# Fitting a helical minibinder to a GTP pyrophosphokinase

How does a small protein grip a surface where oily and aromatic side chains lie among charged ones? Covering the oily parts is favorable, but any charge stripped of water needs a new partner. That is the problem posed by this site, formed by helices and loops of a GTP pyrophosphokinase from Bacillota.

Target sequence: MSEELLDLAIELAKKYHKDQFDKGGNPYINHPLAVMNRLDTAEEKIVGVLHDIIEDTELTFDDLREYGFSEKIIAGIDSVTRREGEERGAFIYRAKLNELGRTVKIADLKENRDLSRIPNPQEKDYQRAEKYEREIRILTEDTWIYSDDEWIEILEEK

Starting binder, 83 residues: MSEKKLIKKIIDIAMALTVTYAIENDKEEEAYELKKLIKEAVKNHDSAKDIARYIIENEEFKKYSENAKGIKKKLEELLKELE

Here is the predicted structure of the unmutated complex.
Amino acid sequence: MSEELLDLAIELAKKYHKDQFDKGGNPYINHPLAVMNRLDTAEEKIVGVLHDIIEDTELTFDDLREYGFSEKIIAGIDSVTRREGEERGAFIYRAKLNELGRTVKIADLKENRDLSRIPNPQEKDYQRAEKYEREIRILTEDTWIYSDDEWIEILEEK
Amino acid sequence: MSEKKLIKKIIDIAMALTVTYAIENDKEEEAYELKKLIKEAVKNHDSAKDIARYIIENEEFKKYSENAKGIKKKLEELLKELE
Repeated sequence: MSEELLDLAIELAKKYHKDQFDKGGNPYINHPLAVMNRLDTAEEKIVGVLHDIIEDTELTFDDLREYGFSEKIIAGIDSVTRREGEERGAFIYRAKLNELGRTVKIADLKENRDLSRIPNPQEKDYQRAEKYEREIRILTEDTWIYSDDEWIEILEEK
Repeated sequence: MSEKKLIKKIIDIAMALTVTYAIENDKEEEAYELKKLIKEAVKNHDSAKDIARYIIENEEFKKYSENAKGIKKKLEELLKELE
């Protein structure tokens, strides 16, 4: 089941990113595949390879449901799909609140911070990578969310 | 929307402000203090409206919202709907 869905996710990513290219003229599909390859579980890999599919293609969440992806996977993809008008910090916090989304967003940021892919990095590139490092730390550390137990405690008084 | 869901929404918006501040200013320790202030606001007020008002009017949150005007506006709009 999960391995068949992973193969489908890869096929969908290749199909719908087919005519897309990065700023360097390389096939855009290389990025979702690189993110996927940093991840371990089938669910993580599915969310990773599809992490830009809603944002960058015509596919919708309902399309993904019709293909048979679980609501857990859909929620993971949604958590790393930036919303219209959403500020970066809000996006990072929202991704952190979903276990799959958090793990995938960390992998995505690790790919994006890799300056070795930029032929002549400028100061702005280094500053952007340092910002990604701060985002990775925030996504990684438990101090930036309330645990389920803390939520129970806080909301029990209401 | 239930009162508990409204309170959670307010907390999430406020935490987005603290995360934004930490990222933009490299001030993780100060942002952690904002998390503690959010918890205090919820403990000391009974309604979503009063919690939102406390956060918006708190000088620490005002200082930190300068880098996240869209998030601040979202919280202000929510308070306006509750009033």

All structures and binding effects here are computed, and none is measured in a laboratory. Each mutant is built on the running best and replaces it only by coming out ahead. Changes made together share their outcome, so explanations are inferences. Target residues are marked as such, and all others belong to the binder.

## The first half of helix 1 and its neighbors

What happens with Lys4 to Glu in helix 1 and Lys43 to Tyr in helix 2?

Result: The prediction is essentially unchanged, and the starting design stays. Glu4 only grazes target Leu155, against which lysine packed, while position 43 makes glancing contact either way. Neither seems to carry much of the interface.

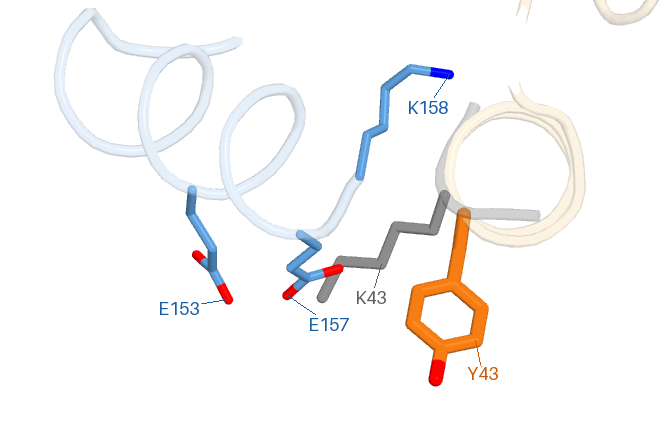
Lys43 to Tyr near target Glu153, Glu157 and Lys158, with the old side chain gray, the new one orange and target residues blue. The close-ups each come from a single predicted structure, whose polar contacts are dashed; the description keeps to bonds found in a majority of the models.

How do Ile11 to Met and Glu24 to Asn, both in helix 1, fare?

Result: The mutant comes out behind in the prediction. Met11 keeps target Trp151 but loses target Tyr146, and Asn24 reduces a salt bridge with target Lys131 to a hydrogen bond. Either could contribute.

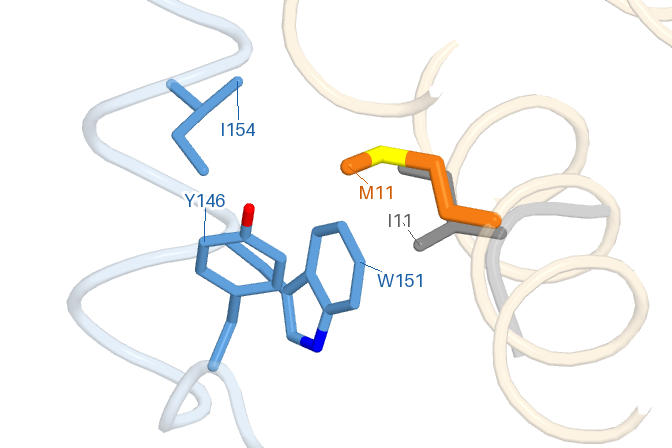
Ile11 to Met beside target Tyr146, Trp151 and Ile154.

What about Asp12 to Glu with Lys43 to Arg, each keeping its charge?

Result: These changes are expected to reduce affinity. Asp12 packs against target Tyr93 and hydrogen-bonds to it, whereas glutamate, one carbon longer, hardly reaches it. Position 43 remains marginal, so the lost bond is the likelier cause.

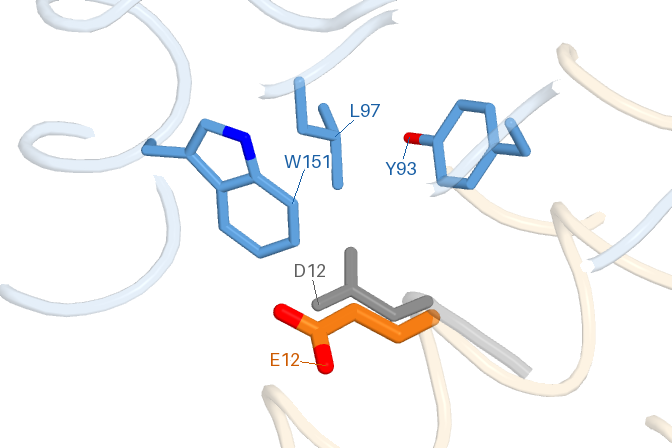
Asp12 to Glu beside target Tyr93, Leu97 and Trp151.

## Around the target's Ile138 and Trp144

What follows from Val19 to Phe in helix 1 and Val42 to Ala in helix 2?

Result: The pair is expected to enhance affinity greatly, and both changes enter the running best. Phe19 retains valine's contacts with target Gly89, Ile92, Tyr93 and Ile138 and adds target Lys96 and Trp144. The ring plausibly fills this largely nonpolar pocket better. Ala42 gives up target Ile154 but keeps a backbone hydrogen bond to target Lys158, while nearby Lys39 gains a salt bridge with target Glu150.

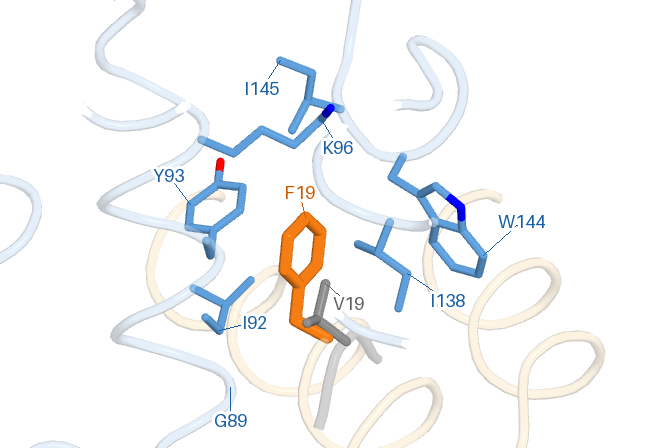
Val19 to Phe among target Gly89, Ile92, Tyr93, Lys96, Ile138 and Trp144.

Where do Glu28 to Ile and Ala42 to Gly, both in helix 2, leave the design?

Result: It falls far behind in the prediction. Isoleucine loses Glu28's salt bridge with target Arg137 and its packing on target Trp144. Gly42 loses the bond to target Lys158, and glycine's flexibility may also loosen the helix.

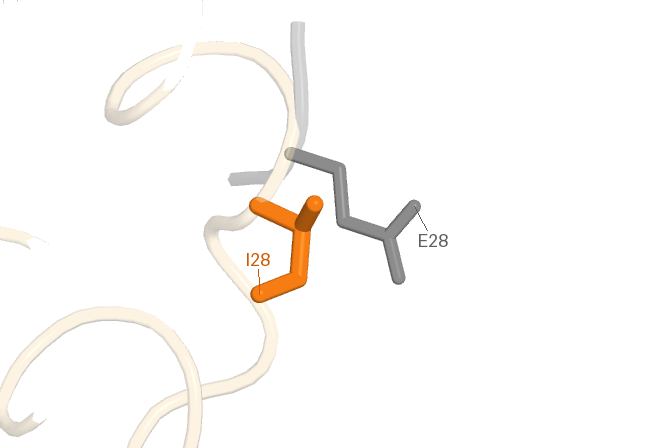
Glu28 to Ile, with the old binder laid onto the new pose and no target residue close enough to draw.

What is the effect of Phe19 to Ile, Glu60 to Val and Gly70 to Ser?

Result: Together they are expected to hurt. Ile19 stays in the pocket but no longer reaches target Lys96, consistent with a preference for the larger ring. Position 60 has no steady target contact either way, and Ser70, in helix 5, adds a hydrogen bond to target Glu87 without rescuing the mutant.

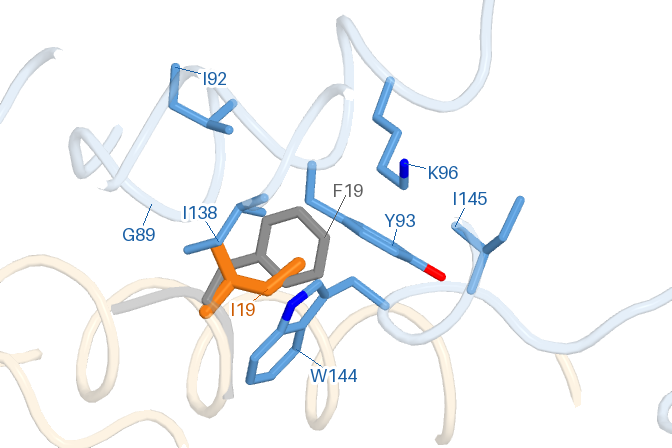
Phe19 to Ile among target Ile92, Tyr93, Lys96, Ile138 and Trp144.

## The charged edges

How does the binder respond to Glu24 to Met and Lys39 to Arg?

Result: A large drop in affinity is predicted. Met24 trades the salt bridge with target Lys131 for packing on target Arg88, Glu135 and Ile138. Arg39 keeps lysine's salt bridges with target Glu150 and Glu153 but loses both packing and a backbone hydrogen bond with target Tyr146. Preserving charge need not preserve fit.

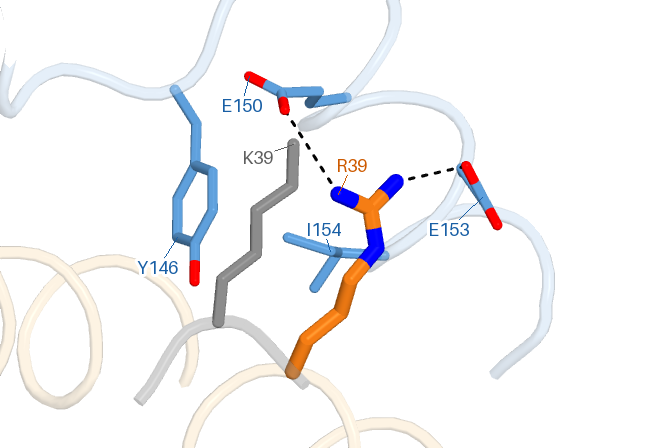
Lys39 to Arg near target Tyr146, Glu150, Glu153 and Ile154.

What do Ile7 to Arg and Glu28 to Gln do?

Result: The mutant comes out behind in the prediction. Ile7 lies against target Leu155 and Lys158, but arginine finds no steady partner, and the backbone bonds from Ala42 and His45 to target Lys158 disappear. Neutral Gln28 hydrogen-bonds to target Arg137 without glutamate's charge attraction.

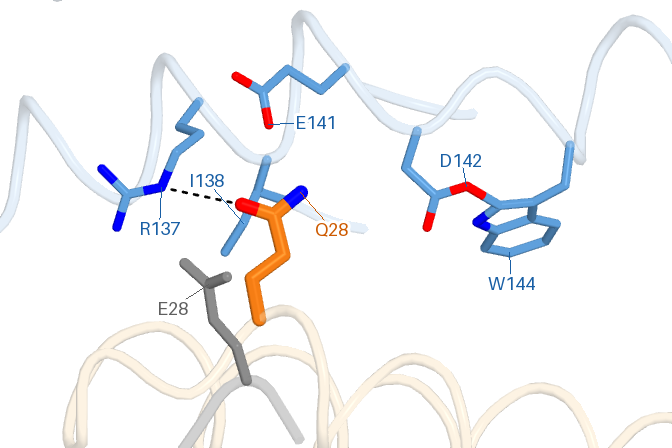
Glu28 to Gln near target Arg137, Ile138 and Trp144.

How do Phe19 to Met, Glu28 to Tyr and Ile71 to His compare with the running best?

Result: The trio is expected to reduce affinity. Met19 loses target Gly89, Ile92 and Lys96. Tyr28 packs broadly and bonds to the backbone of target Arg134 but cannot form the salt bridge, while His71 hydrogen-bonds to target Glu87. These gains at the rim apparently do not repay the losses.

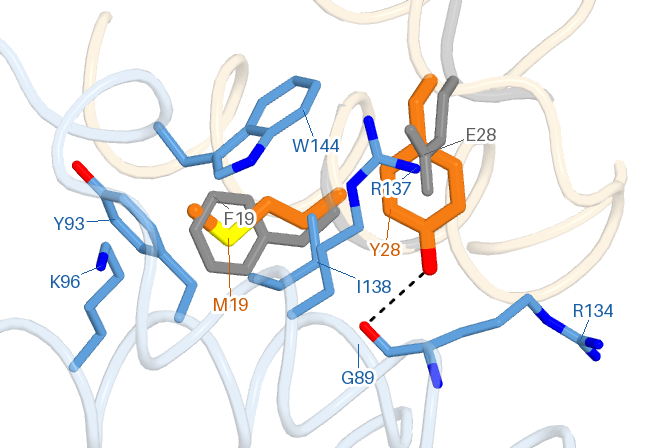
Phe19 to Met and Glu28 to Tyr near target Tyr93, Arg134, Arg137, Ile138 and Trp144.

What comes of shortening three side chains, with Glu24 to Asp, Lys35 to Ala and Ile71 to Val?

Result: This combination is expected to hurt. Asp24 keeps the salt bridge with target Lys131, but Val71 loses target Glu87. Lys35 lies along target Trp144, Ile145 and Tyr146 and hydrogen-bonds to the backbone of target Thr143. Alanine only brushes that loop, which may be the main cost.

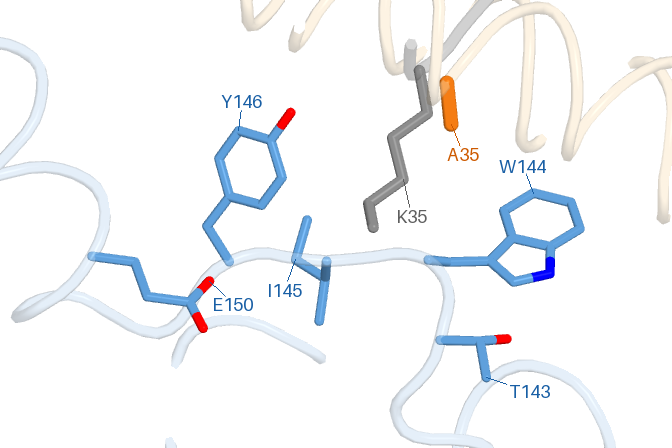
Lys35 to Ala beside target Thr143, Trp144, Ile145 and Tyr146.

## Along the target's aromatic residues

What happens when helix 1 takes Asp12 to Leu and Ala22 to Phe?

Result: The prediction puts this mutant far behind. Leu12 packs on target Tyr93 and Trp151 but cannot hydrogen-bond through its side chain. Phe22 adds target Arg134 and Ile138 to alanine's contact with target Trp144, yet Phe19 loses target Ile92, perhaps through crowding.

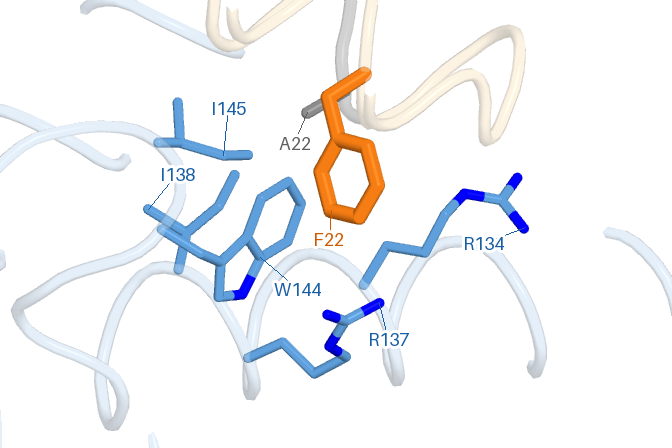
Ala22 to Phe near target Arg134, Ile138 and Trp144.

What if one side chain shrinks and another grows, with Ile7 to Val and Ala42 to Leu?

Result: Predicted affinity falls sharply. Val7 loses target Leu155 and Lys158. Leu42 gains target Ile154, but Ile11 and Met15 both lose target Tyr146, suggesting that the helices sit differently.

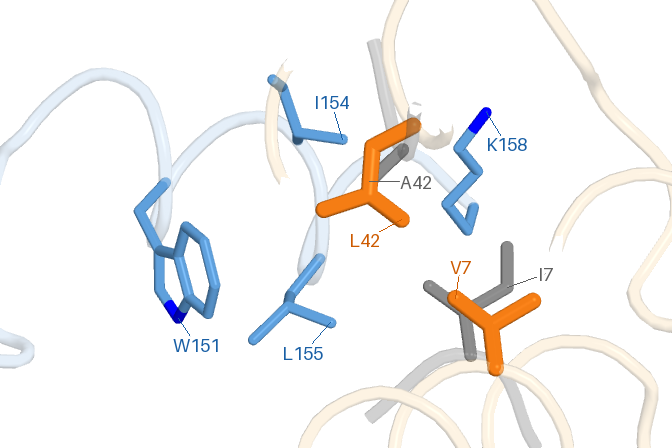
Ala42 to Leu and Ile7 to Val near target Trp151, Ile154, Leu155 and Lys158.

How do Asp12 to Val and the loop change Asp46 to Met turn out?

Result: They are expected to hurt badly. Val12 leaves target Tyr93 for target Asp142 and Trp151, and Phe19 loses target Gly89 and Ile92. Position 46 just skims target Lys158 either way, which points toward position 12.

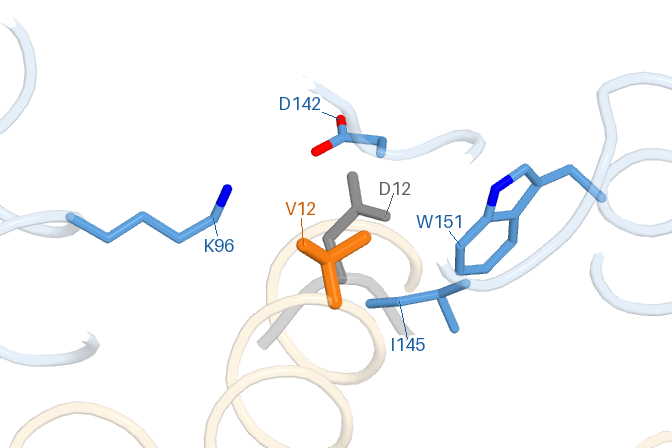
Asp12 to Val near target Lys96, Asp142, Ile145 and Trp151, with the old binder laid onto the new pose.

What about Tyr32 to Lys in helix 2 and Lys69 to Pro in helix 5?

Result: The mutant comes out ahead in the prediction and becomes the running best. Lys32 packs on target Trp144, which tyrosine only grazed, and Ile11 gains target Ile154. Lysine's long carbon chain can lie well against an aromatic ring. Position 69 remains at the fringe of target Glu87, so contacts do not explain any benefit from proline.

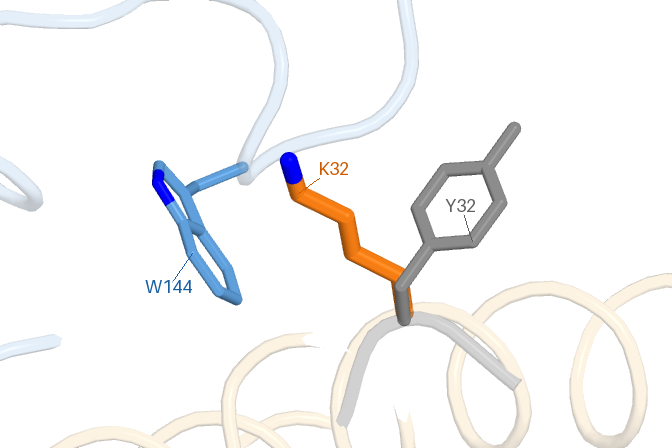
Tyr32 to Lys beside target Trp144.

What is the outcome of Asp12 to Asn with Ala14 to Gly?

Result: Affinity is expected to decrease. Asn12 keeps both the packing and the hydrogen bond with target Tyr93, and position 14 has no steady target contact, so their contacts do not explain the loss. A neutral group may bond more weakly, or glycine may destabilize helix 1.

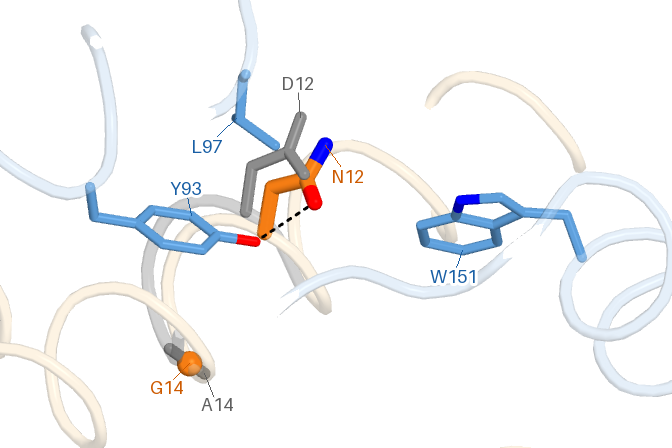
Asp12 to Asn and Ala14 to Gly near target Tyr93, Leu97 and Trp151.

## Helix 1 near the target's Gly89

How do Thr20 to Ala, Tyr21 to Leu and Glu24 to Asp fare together?

Result: They are expected to help, and all three join the running best. Asp24 leaves target Lys131 and hydrogen-bonds to the backbone of target Gly89, on which Ile23 now packs. Position 20 still only skims that glycine, and position 21 has no steady target contact. Asp24 also appeared in a mutant that fell behind, so its value may depend on the accompanying changes.

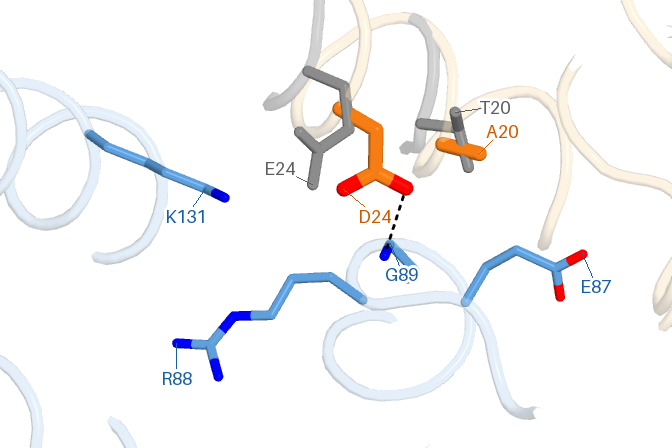
Glu24 to Asp and Thr20 to Ala near target Glu87, Arg88, Gly89 and Lys131.

What do Ile11 to Tyr, Ala20 to Pro and, in helix 3, Ile51 to Val bring?

Result: This mutant comes out far behind in the prediction. No reliable binding arrangement emerges, so its contacts cannot be read. Proline could disrupt helix 1, and tyrosine could crowd the space where Ile11 meets target Tyr146 and Trp151.

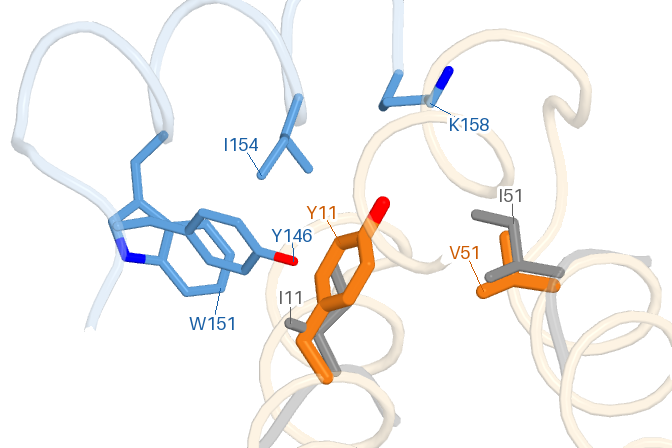
Ile11 to Tyr and Ile51 to Val, with the mutant laid onto the earlier design's pose near target Tyr146, Trp151, Ile154 and Lys158.

## The whole interface

The best design overall carries Val19 to Phe, Thr20 to Ala, Tyr21 to Leu, Glu24 to Asp, Tyr32 to Lys, Val42 to Ala and Lys69 to Pro. It comes out far ahead of the start in the prediction, with a confidently modelled interface.

Final sequence: MSEKKLIKKIIDIAMALTFALAIDNDKEEEAKELKKLIKEAAKNHDSAKDIARYIIENEEFKKYSENAPGIKKKLEELLKELE

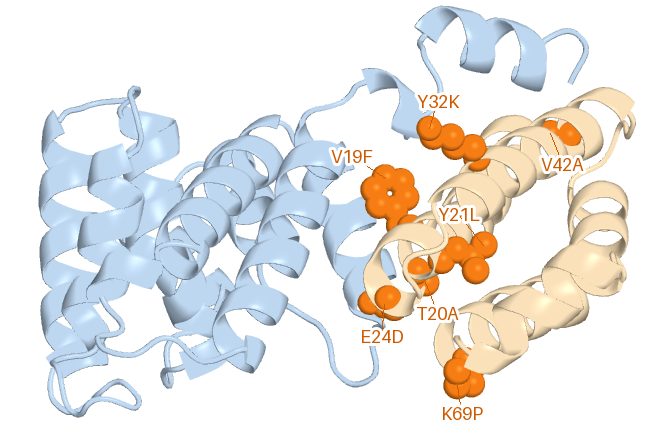
The final complex, with the target pale blue, the binder pale orange and side chains that differ from the start as orange spheres.

What does this target want from a binder? The predictions favor a nonpolar stripe along helix 1: Phe19 in the pocket lined by target Ile92, Tyr93, Ile138 and Trp144, with Ile7, Ile11, Met15 and Ile23 covering the surface on either side. Among the polar contacts, they favor Asp12 at target Tyr93 and Glu28 opposite target Arg137. Lysines at 32, 35 and 39 suit the loop spanning target Thr143 to Tyr146, offering carbon chains for packing and charged tips for polar partners. Alanine suits positions 22 and 42, and Asp24 is favored in the company of Ala20 and Leu21.

Though no change was tested alone, the predictions argue against replacing Asp12, removing the charge at 28, shrinking the side chains at 7, 19 or 35, adding bulk at 22 or 42, and placing glycine or proline in the middle of helix 1.